# Reading an antibody interface on an archaeal dephospho-CoA kinase

An arginine in a surface loop, contacted by both chains of the starting antibody Fv, marked this site on the GTP-dependent dephospho-CoA kinase of Pyrobaculum arsenaticum. All structures and effects on binding described here were computed from a model's assessment of the interface, not measured.

Target sequence: MTCYKLSRRRDLFAFPYPLTVWRDPPRSVEVVRDFVESYDIRHIYTVGDVVTRNFLEYGLAPTSVAVDEKTRRGIKVEGLGLYKRVIRVNNPPGYITEEAWAAVEEAVEGGVLIKVDGEEDMLSLAFIKLAPPRSVVAYGHYLGALVAIPVDWYRDSILRLFNYLEQCQQKA

Starting antibody: VH: EVQLLESGGDLVQPGGSLRLSCAASGFTFSNYAMSWVRQAPGKGLEWVSAISGSGGRTNYADSVKGRFTISRDNSQNTLYLQMNSLRVEDTAVYICAKDWAYWYGYFDYWGQGTLVTVSS VL: DIQMTQSPSSLSASVGDRVTITCRASQGISSWLAWFQQKPGKAPKSLIYAASKLQSKVPTQFSGSGSGTDFTLTISSLQPEDFATYYCQQYYDYPYTFGGGTKVEIK

Predicted structure:
């Protein structure tokens, strides 16, 4: 996959796509857990330090995770030691770099911790693109909600967001 | 260190009942699905049952459905298998296995197993 | 149910030999296949997940390949400690199913 850069219509990237849960943890995690169990979701991917910590703390271990470990000064994500395969990538804000694509391609098969130098939030689109059937991709909404995308229902709709990205050359 | 310790295997007669336990440690138990896998003497592995981390979802092999019940007590970090209406073909070592994620299906850690013998 | 056909059921090989074990699924399972090693009287040990990904601390003589329906475990240079029975397992759909096992005997 080639490098992409967020170009226009940033409002569409901030839209609270289904499933969006407007509750604080642990309640937010409980809603996603109920969905995972009800629909036999086999792959759970979290993007972001806070969502990853909440899932690990409140009873919903993700298949693979992506974090930058610097969200909200001093916040640490416990339980990351169980992810034995660690991949480090550079990913500037608003980008999906070629190395980020390669990392997500490996991570969708499970057991991976991606440590992002830069910003990890655009990796949610890469996960949504590449995730196998029966997957959920979870990330935080800037207004404080939990967004959990079941790819079997919403992948195609969300992939239309690629129409608002530009191809780029990855800076070294 | 992840540890899974099975107990409760015994000699029982056909039609009898037995309850197996698996004590888990070294990980946050409620985060992960758990399974029972069995191995008859001299035979291969057979998956028996799985339960989600919350206990809200269970699955069974057809050979045990209606006779076996998987359950868990997350406050005691313990997985259970209640086996009723036991048959000679249920004779096996029963092994506790940990899912590597909440509901993925790949087992990253296994217990040593407990022997159940069903004979008259 | 997804049937897993594993072959051979047994083989004999010498230390240093390349050993190949195959596993075939009765329907496509993508890469949702694991390989396990089991020594007599011991619990199974995880070797490979996702058809080709080596589990932590597994020696590098082990490798896995394949996708869809046909999968292979390879031991590139058999070691004395590799005498064991090997099982494939699909985790694509319930019920999870194992291959019948391959017993690898040294000499």
């Amino acid at each position: 996959m080639t490098c992409y850069k967020l170009s226009r219509r940033r409002d569409l990237f901030a839209f609270p796509y289904p499933l969006t849960v407007w509750r604080d943890p642990p309640r937010s995690v409980e809603v996603v857990r109920d969905f995972v169990e009800s629909y036999d979701i086999r792959h759970i991917y979290t993007v972001g330090d806070v969502v990853t910590r909440n899932f690990l703390e409140y009873g919903l271990a993700p298949t693979s995770v992506a974090v930058d470990e610097k969200t909200r000064r001093g916040i640490k994500v416990e339980g990351l030691g169980l992810y034995k395969r660690v991949i480090r990538v550079n990913n500037p804000p608003g980008y999906i770099t070629e190395e980020a694509w390669a990392a997500v391609e490996e991570a969708v098969e499970g057991g991976v911790l991606i440590k992002v130098d830069g910003e990890e939030d655009m990796l949610s689109l890469a996960f949504i693109k590449l995730a196998p059937p029966r997957s959920v991709v979870a990330y935080g909404h800037y207004l404080g909600a939990l967004v959990a995308i079941p790819v079997d229902w919403y992948r195609d709709s969300i992939l239309r967001l690629f129409n608002y990205l530009e191809q780029c050359q990855q800076k070294a | 260190e992840v540890q899974l310790l099975e107990s409760g295997g015994d000699l029982v007669q056909p039609g009898g009942s037995l309850r197996l336990s698996c004590a888990a440690s070294g990980f946050t138990f409620s985060n992960y699905a758990m399974s029972w896998v069995r191995q008859a003497p001299g035979k291969g592995l057979e998956w028996v049952s799985a339960i989600s981390g919350s206990g809200g979802r269970t699955n069974y092999a057809d050979s045990v459905k209606g006779r076996f019940t998987i359950s868990r007590d997350n406050s005691q970090n313990t997985l259970y298998l209640q086996m009723n209406s036991l048959r000679v073909e249920d004779t096996a070592v029963y092994i506790c296995a940990k899912d590597w994620a909440y509901w993925y299906g790949y087992f990253d850690y296994w217990g040593q197993g407990t022997l159940v013998t069903v004979s008259s | 149910d997804i049937q897993m056909t594993q072959s051979p059921s047994s083989l004999s090989a010498s230390v240093g030999d390349r050993v190949t074990i195959t596993c075939r699924a009765s329907q496509g399972i993508s890469s949702w296949l694991a390989w396990f090693q089991q020594k007599p009287g011991k619990a199974p040990k995880s070797l490979i997940y996702a058809a080709s990904k080596l589990q932590s601390k597994v020696p590098t003589q082990f490798s896995g390949s394949g996708s869809g329906t046909d999968f292979t475990l390879t031991i590139s240079s058999l070691q004395p400690e590799d005498f064991a029975t090997y099982y494939c397992q699909q985790y694509y759909d319930y019920p999870y199913t194992f291959g019948g096992g391959t017993k690898v005997e040294i000499k």

Numbering ran sequentially along each chain, not by an antibody scheme. The arginine, target R42, adjoined the acidic E37 and D40. The heavy chain also covered the target's G59–T63 loop, while the light chain reached target K84, E109 and R134. Each candidate was built on the best design so far, the incumbent, and compared with it.

## The central loop and the surroundings of target R42

Candidate 1 carried heavy-chain N31S and A101S. The asparagine had hydrogen-bonded to the backbone of target L56, G59 and L60, and the alanine had grazed A61, P62 and T63. Predicted affinity rose slightly, making this the incumbent. Heavy-chain S31 kept the bonds to L56 and G59, and S101 remained a marginal contact, so the contacts offered no clear explanation.

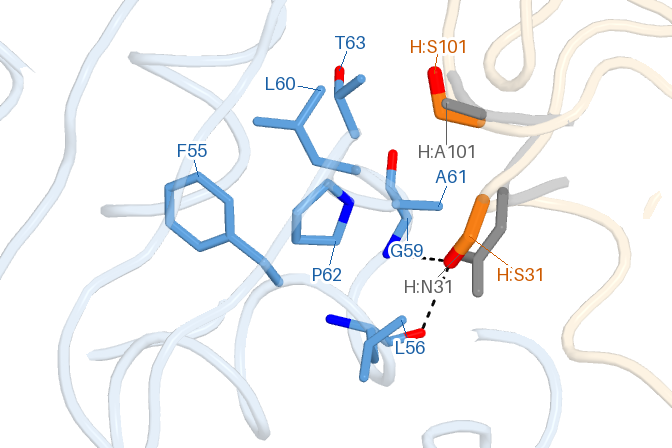
Heavy-chain N31S and A101S beside target L56 and G59–T63, with old side chains gray, new ones orange and target residues blue. In every panel, a dashed line is a polar contact in that particular model; the text counts only contacts that most of the models share.

Candidate 2 combined heavy-chain N59Y and W103F with light-chain S30R. Of the old residues, only the tryptophan had a steady contact, a hydrogen bond to target D40. The prediction hardly moved, and the incumbent stayed. The phenylalanine packed against target V36, E37 and R42, perhaps compensating for the lost bond, while the other new side chains only brushed the surface.

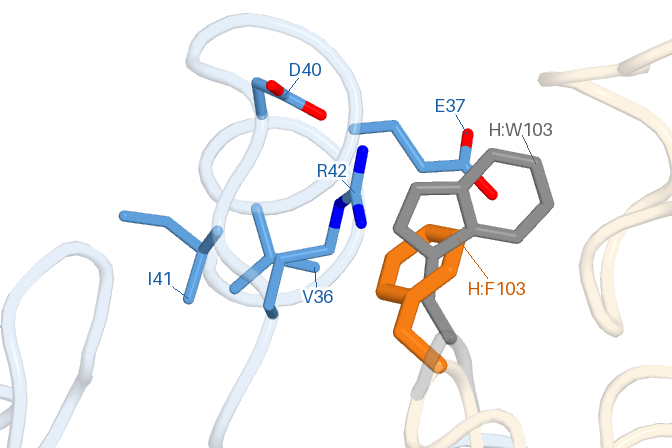
Heavy-chain W103F beside target V36, E37, D40 and R42.

Candidate 3 introduced heavy-chain S30T and S52H and light-chain Y92E. The old residues had, respectively, grazed target G59, hydrogen-bonded to E37 and made a backbone hydrogen bond to R42. It was predicted to bind about as well and was set aside. The histidine lost the E37 bond, whereas the glutamate kept the R42 bond, which needed no particular side chain.

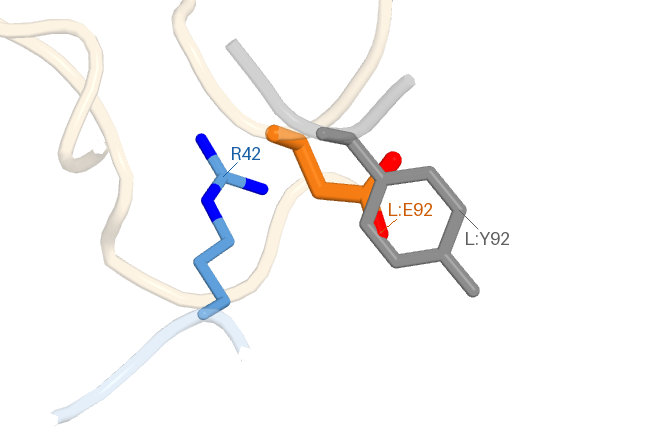
Light-chain Y92E beside target R42.

Candidate 4 joined the heavy-chain reversion S101A to light-chain Q55E and S56D. Heavy-chain S101 had skimmed target A61–T63; light-chain Q55 had no steady partner, and S56 lay against target K84. Expected affinity was essentially unchanged, and nothing was carried forward. Both acids touched the lysine without forming a salt bridge, which may explain why complementary charge achieved little.

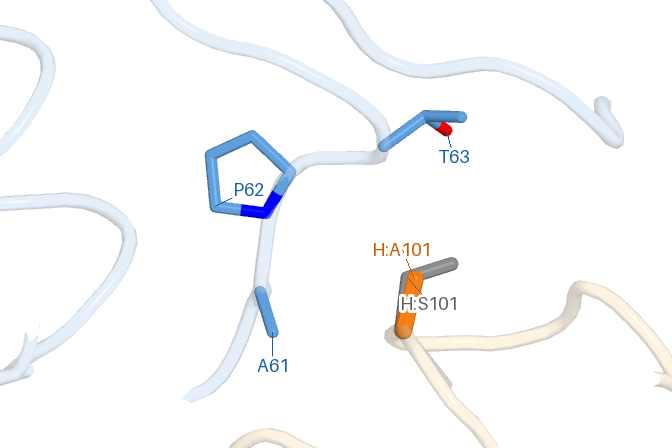
Heavy-chain S101A beside target A61, P62 and T63.

In candidate 5, heavy-chain S101A, at that same glancing contact, came with heavy-chain S35H and A50V, where neither old residue had steadily touched the target. The result was a predicted tie that left the incumbent in place. The histidine and valine also found no target partner, and the alanine only skimmed the loop.

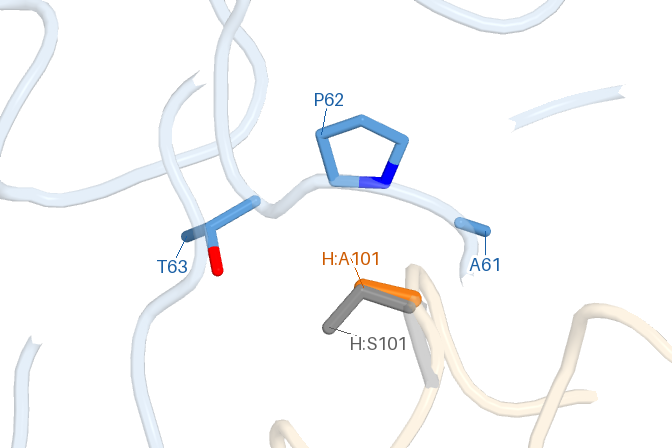
Heavy-chain S101A with the target's A61–T63 segment.

## The acidic patch and the margins of the site

Candidate 6 made three heavy-chain substitutions: S30R, R57K and W103F. The serine had grazed target G59, the arginine had lain against E37 and bonded to its backbone, and the tryptophan had bonded to D40. It came out ahead in the prediction and became the incumbent.

Heavy-chain R30 now hydrogen-bonded to the backbone of target E57, K57 rested on E37, and F103 packed against V36, E37 and R42. Longer reach at position 30 and nonpolar packing at 103 plausibly helped, but this comparison could not divide the credit among the three.

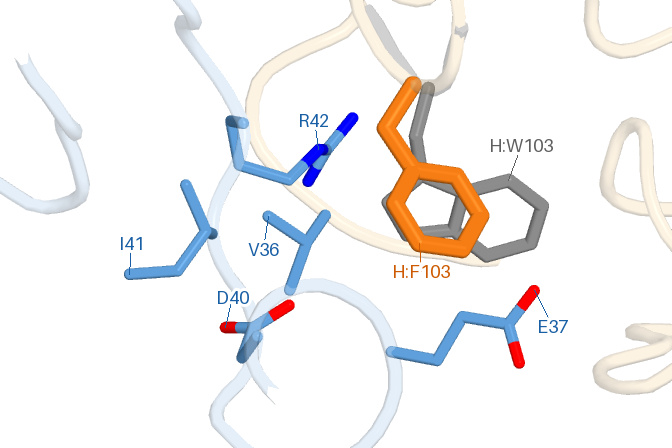
Heavy-chain W103F among target V36, E37 and D40–R42.

Candidate 7 changed only light-chain S30, which lacked a steady contact, to arginine. Predicted affinity held level, and S30R was not retained. The arginine merely brushed target P132 and P133, which offered no opposite charge.

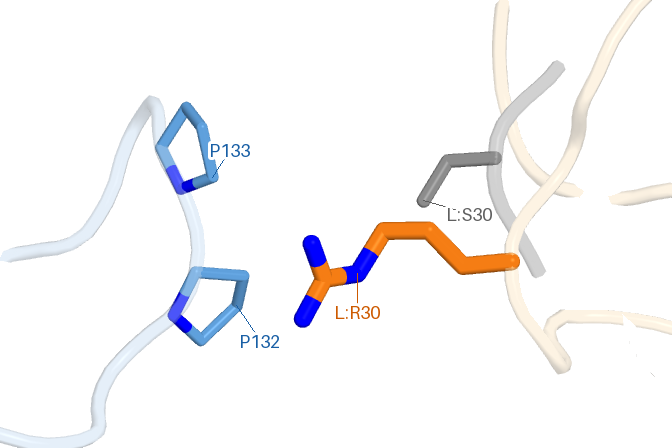
Light-chain S30R beside target P132 and P133.

Candidate 8 paired heavy-chain S101F with light-chain Q55E. The serine had by now settled against target A61, while the glutamine had no steady partner. The pair drew level in the prediction and was not adopted. The phenylalanine spread across target P62, T63, L82, Y83 and G111, and the glutamate formed a salt bridge with K84. However, heavy-chain S31 lost its hydrogen bonds to target L56, G59 and A61, a cost that may have cancelled those gains.

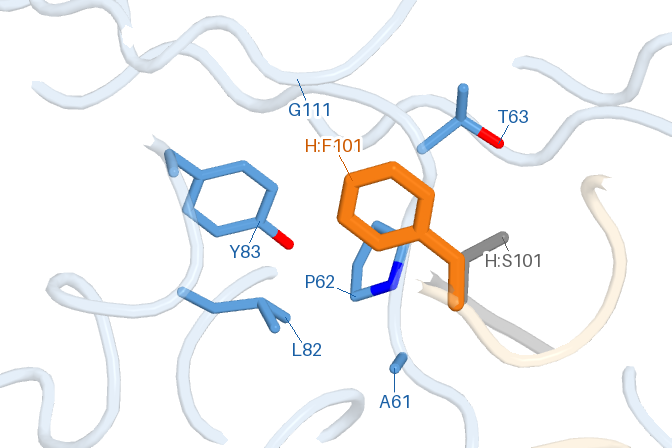
Heavy-chain S101F among target A61–T63, L82, Y83 and G111.

Candidate 9 combined heavy-chain K57R with light-chain S30R. The lysine had rested on target E37, and the serine had no stable contact. Predicted affinity fell, so the incumbent stood. Heavy-chain R57 gained a salt bridge to target D40 and a hydrogen bond to the I41 backbone, but also approached the positive R42. Because light-chain S30R alone had been neutral, K57R was the likely cause, perhaps through repulsion that outweighed the new bonds.

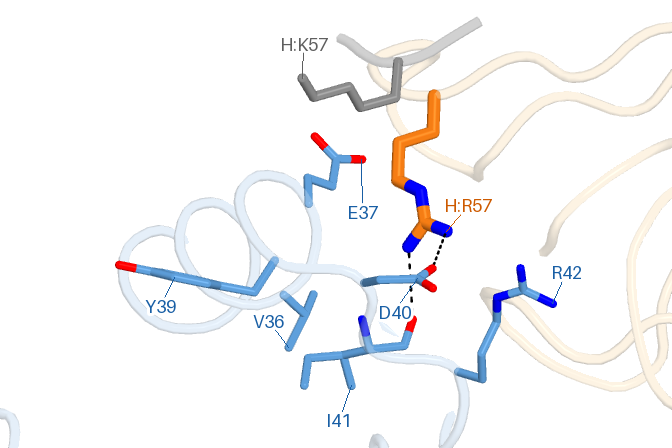
Heavy-chain K57R beside target E37, D40, I41 and R42.

## The surface around target Y83 and the charged rim

Candidate 10 brought together heavy-chain N59Y and S101F and light-chain Q55E. Only the serine had made a steady contact, with target A61. No appreciable change in affinity was predicted, and the set was dropped. The tyrosine hydrogen-bonded to target D40 but apparently added little to the exchange of contacts seen in candidate 8, which recurred here.

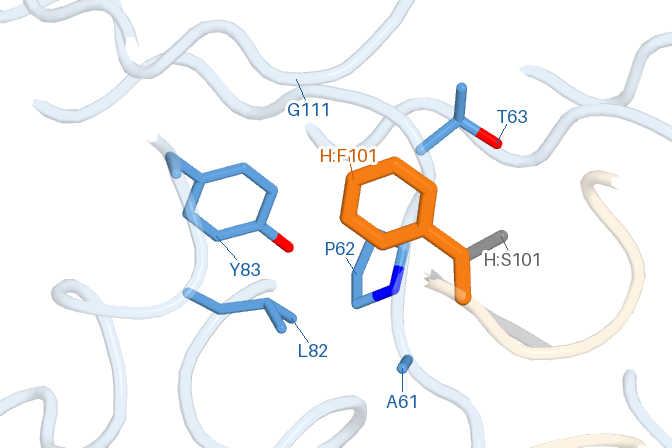
Heavy-chain S101F with target P62, T63, L82 and Y83.

Candidate 11 coupled heavy-chain S101F to light-chain S56D, replacing serines that lay against target A61 and K84, respectively. It finished even in the prediction, leaving the incumbent unchanged. The ring found the same surface as before, and the aspartate touched K84 without a salt bridge. Heavy-chain S31 again lost its bond to target G59, possibly offsetting the packing.

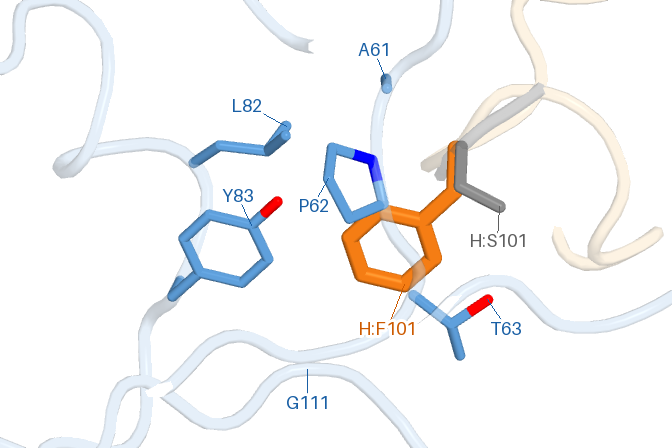
Heavy-chain S101F beside target A61–T63, Y83 and G111.

Candidate 12 combined heavy-chain S101F with light-chain S30R, Q55E and Y92E. Heavy-chain S101 had touched target A61, light-chain S30 and Q55 had no steady partners, and the Y92 backbone had bonded to target R42 and R134. This candidate was predicted to bind better, and all four substitutions were carried forward.

The phenylalanine packing and K84 salt bridge of candidate 8 returned, as did the loss of the heavy-chain S31 bonds. In addition, light-chain R30 packed against target P132, and E92 formed a salt bridge with R134. Those two substitutions were all that separated this design from candidate 8. Neither had brought a gain in earlier settings, so the benefit probably depended on the combination.

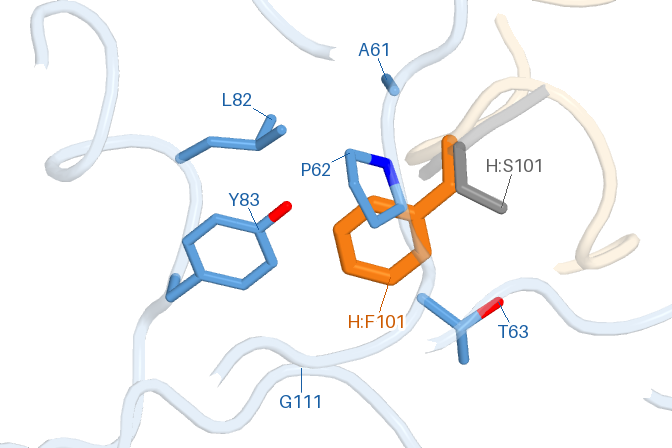
Heavy-chain S101F amid target P62, T63, L82, Y83 and G111.

Candidate 13 carried heavy-chain R30T with light-chain A50N and Y94D. The arginine had bonded to the target's E57 backbone, the alanine had grazed E109, and the tyrosine had lain against R42. Computed affinity stayed about the same, and the incumbent remained. The threonine lost the E57 bond, while the asparagine bonded to the target's G110 backbone and the aspartate formed a salt bridge with R42. Gains and losses may have balanced.

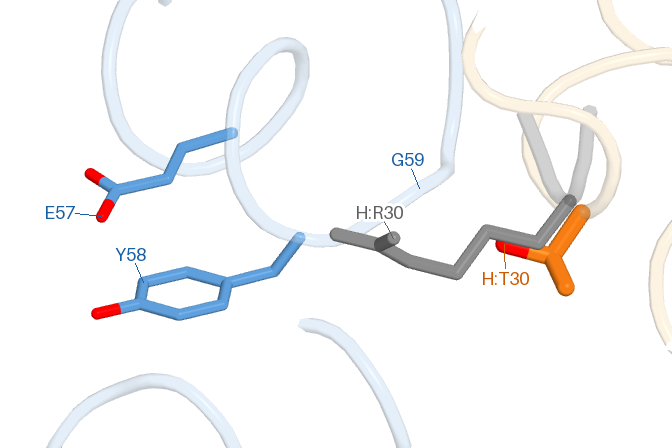
Heavy-chain R30T beside target E57, Y58 and G59.

Candidate 14 introduced heavy-chain N59Y, at a position without steady contact, and light-chain S56D, where serine now only brushed target K84. It was expected neither to enhance nor to reduce affinity and was not kept. The tyrosine bonded to target D40 and the aspartate formed a salt bridge with K84, but light-chain E92 lost its bridge to R134, suggesting another even trade.

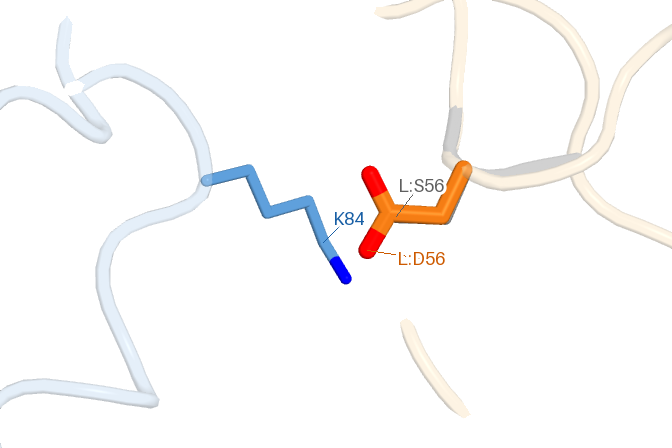
Light-chain S56D beside target K84.

## The interface as a whole

Candidate 12 was the best design overall, with a confidently modelled interface and far better predicted binding than the start. It carried heavy-chain S30R, N31S, R57K, A101F and W103F, and light-chain S30R, Q55E and Y92E.

Final antibody: VH: EVQLLESGGDLVQPGGSLRLSCAASGFTFRSYAMSWVRQAPGKGLEWVSAISGSGGKTNYADSVKGRFTISRDNSQNTLYLQMNSLRVEDTAVYICAKDWFYFYGYFDYWGQGTLVTVSS VL: DIQMTQSPSSLSASVGDRVTITCRASQGIRSWLAWFQQKPGKAPKSLIYAASKLESKVPTQFSGSGSGTDFTLTISSLQPEDFATYYCQQYEDYPYTFGGGTKVEIK

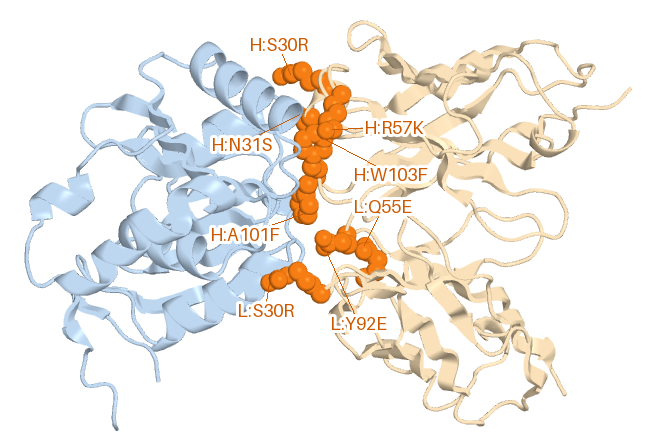
The final complex, with the target pale blue, the antibody pale orange and side chains that differ from the start as orange spheres.

The predictions favored an aromatic core at heavy-chain positions 100–104. W100 and F101 covered the target around L82 and G111, Y102 bonded to E37 and A61, F103 lay against V36 and R42, and Y104 met H43 and E109. Around this core, the favored design used a long hydrogen-bond donor at heavy-chain 30 for the target's E57 backbone and small hydroxyl side chains at heavy-chain 52 and 54 for E37. Its light chain matched the target's charges, with K53 facing E106 and E109, E55 facing K84, E92 facing R134, and D93 facing both R42 and R134.

The substitution to avoid, by these predictions, was heavy-chain K57R, which placed positive charge close to target R42. Glancing contacts and extra bonds gained while others were lost offered little. Phenylalanine at heavy-chain 101 came with lost hydrogen bonds at heavy-chain 31, and was favored only in the company of light-chain R30, E55 and E92.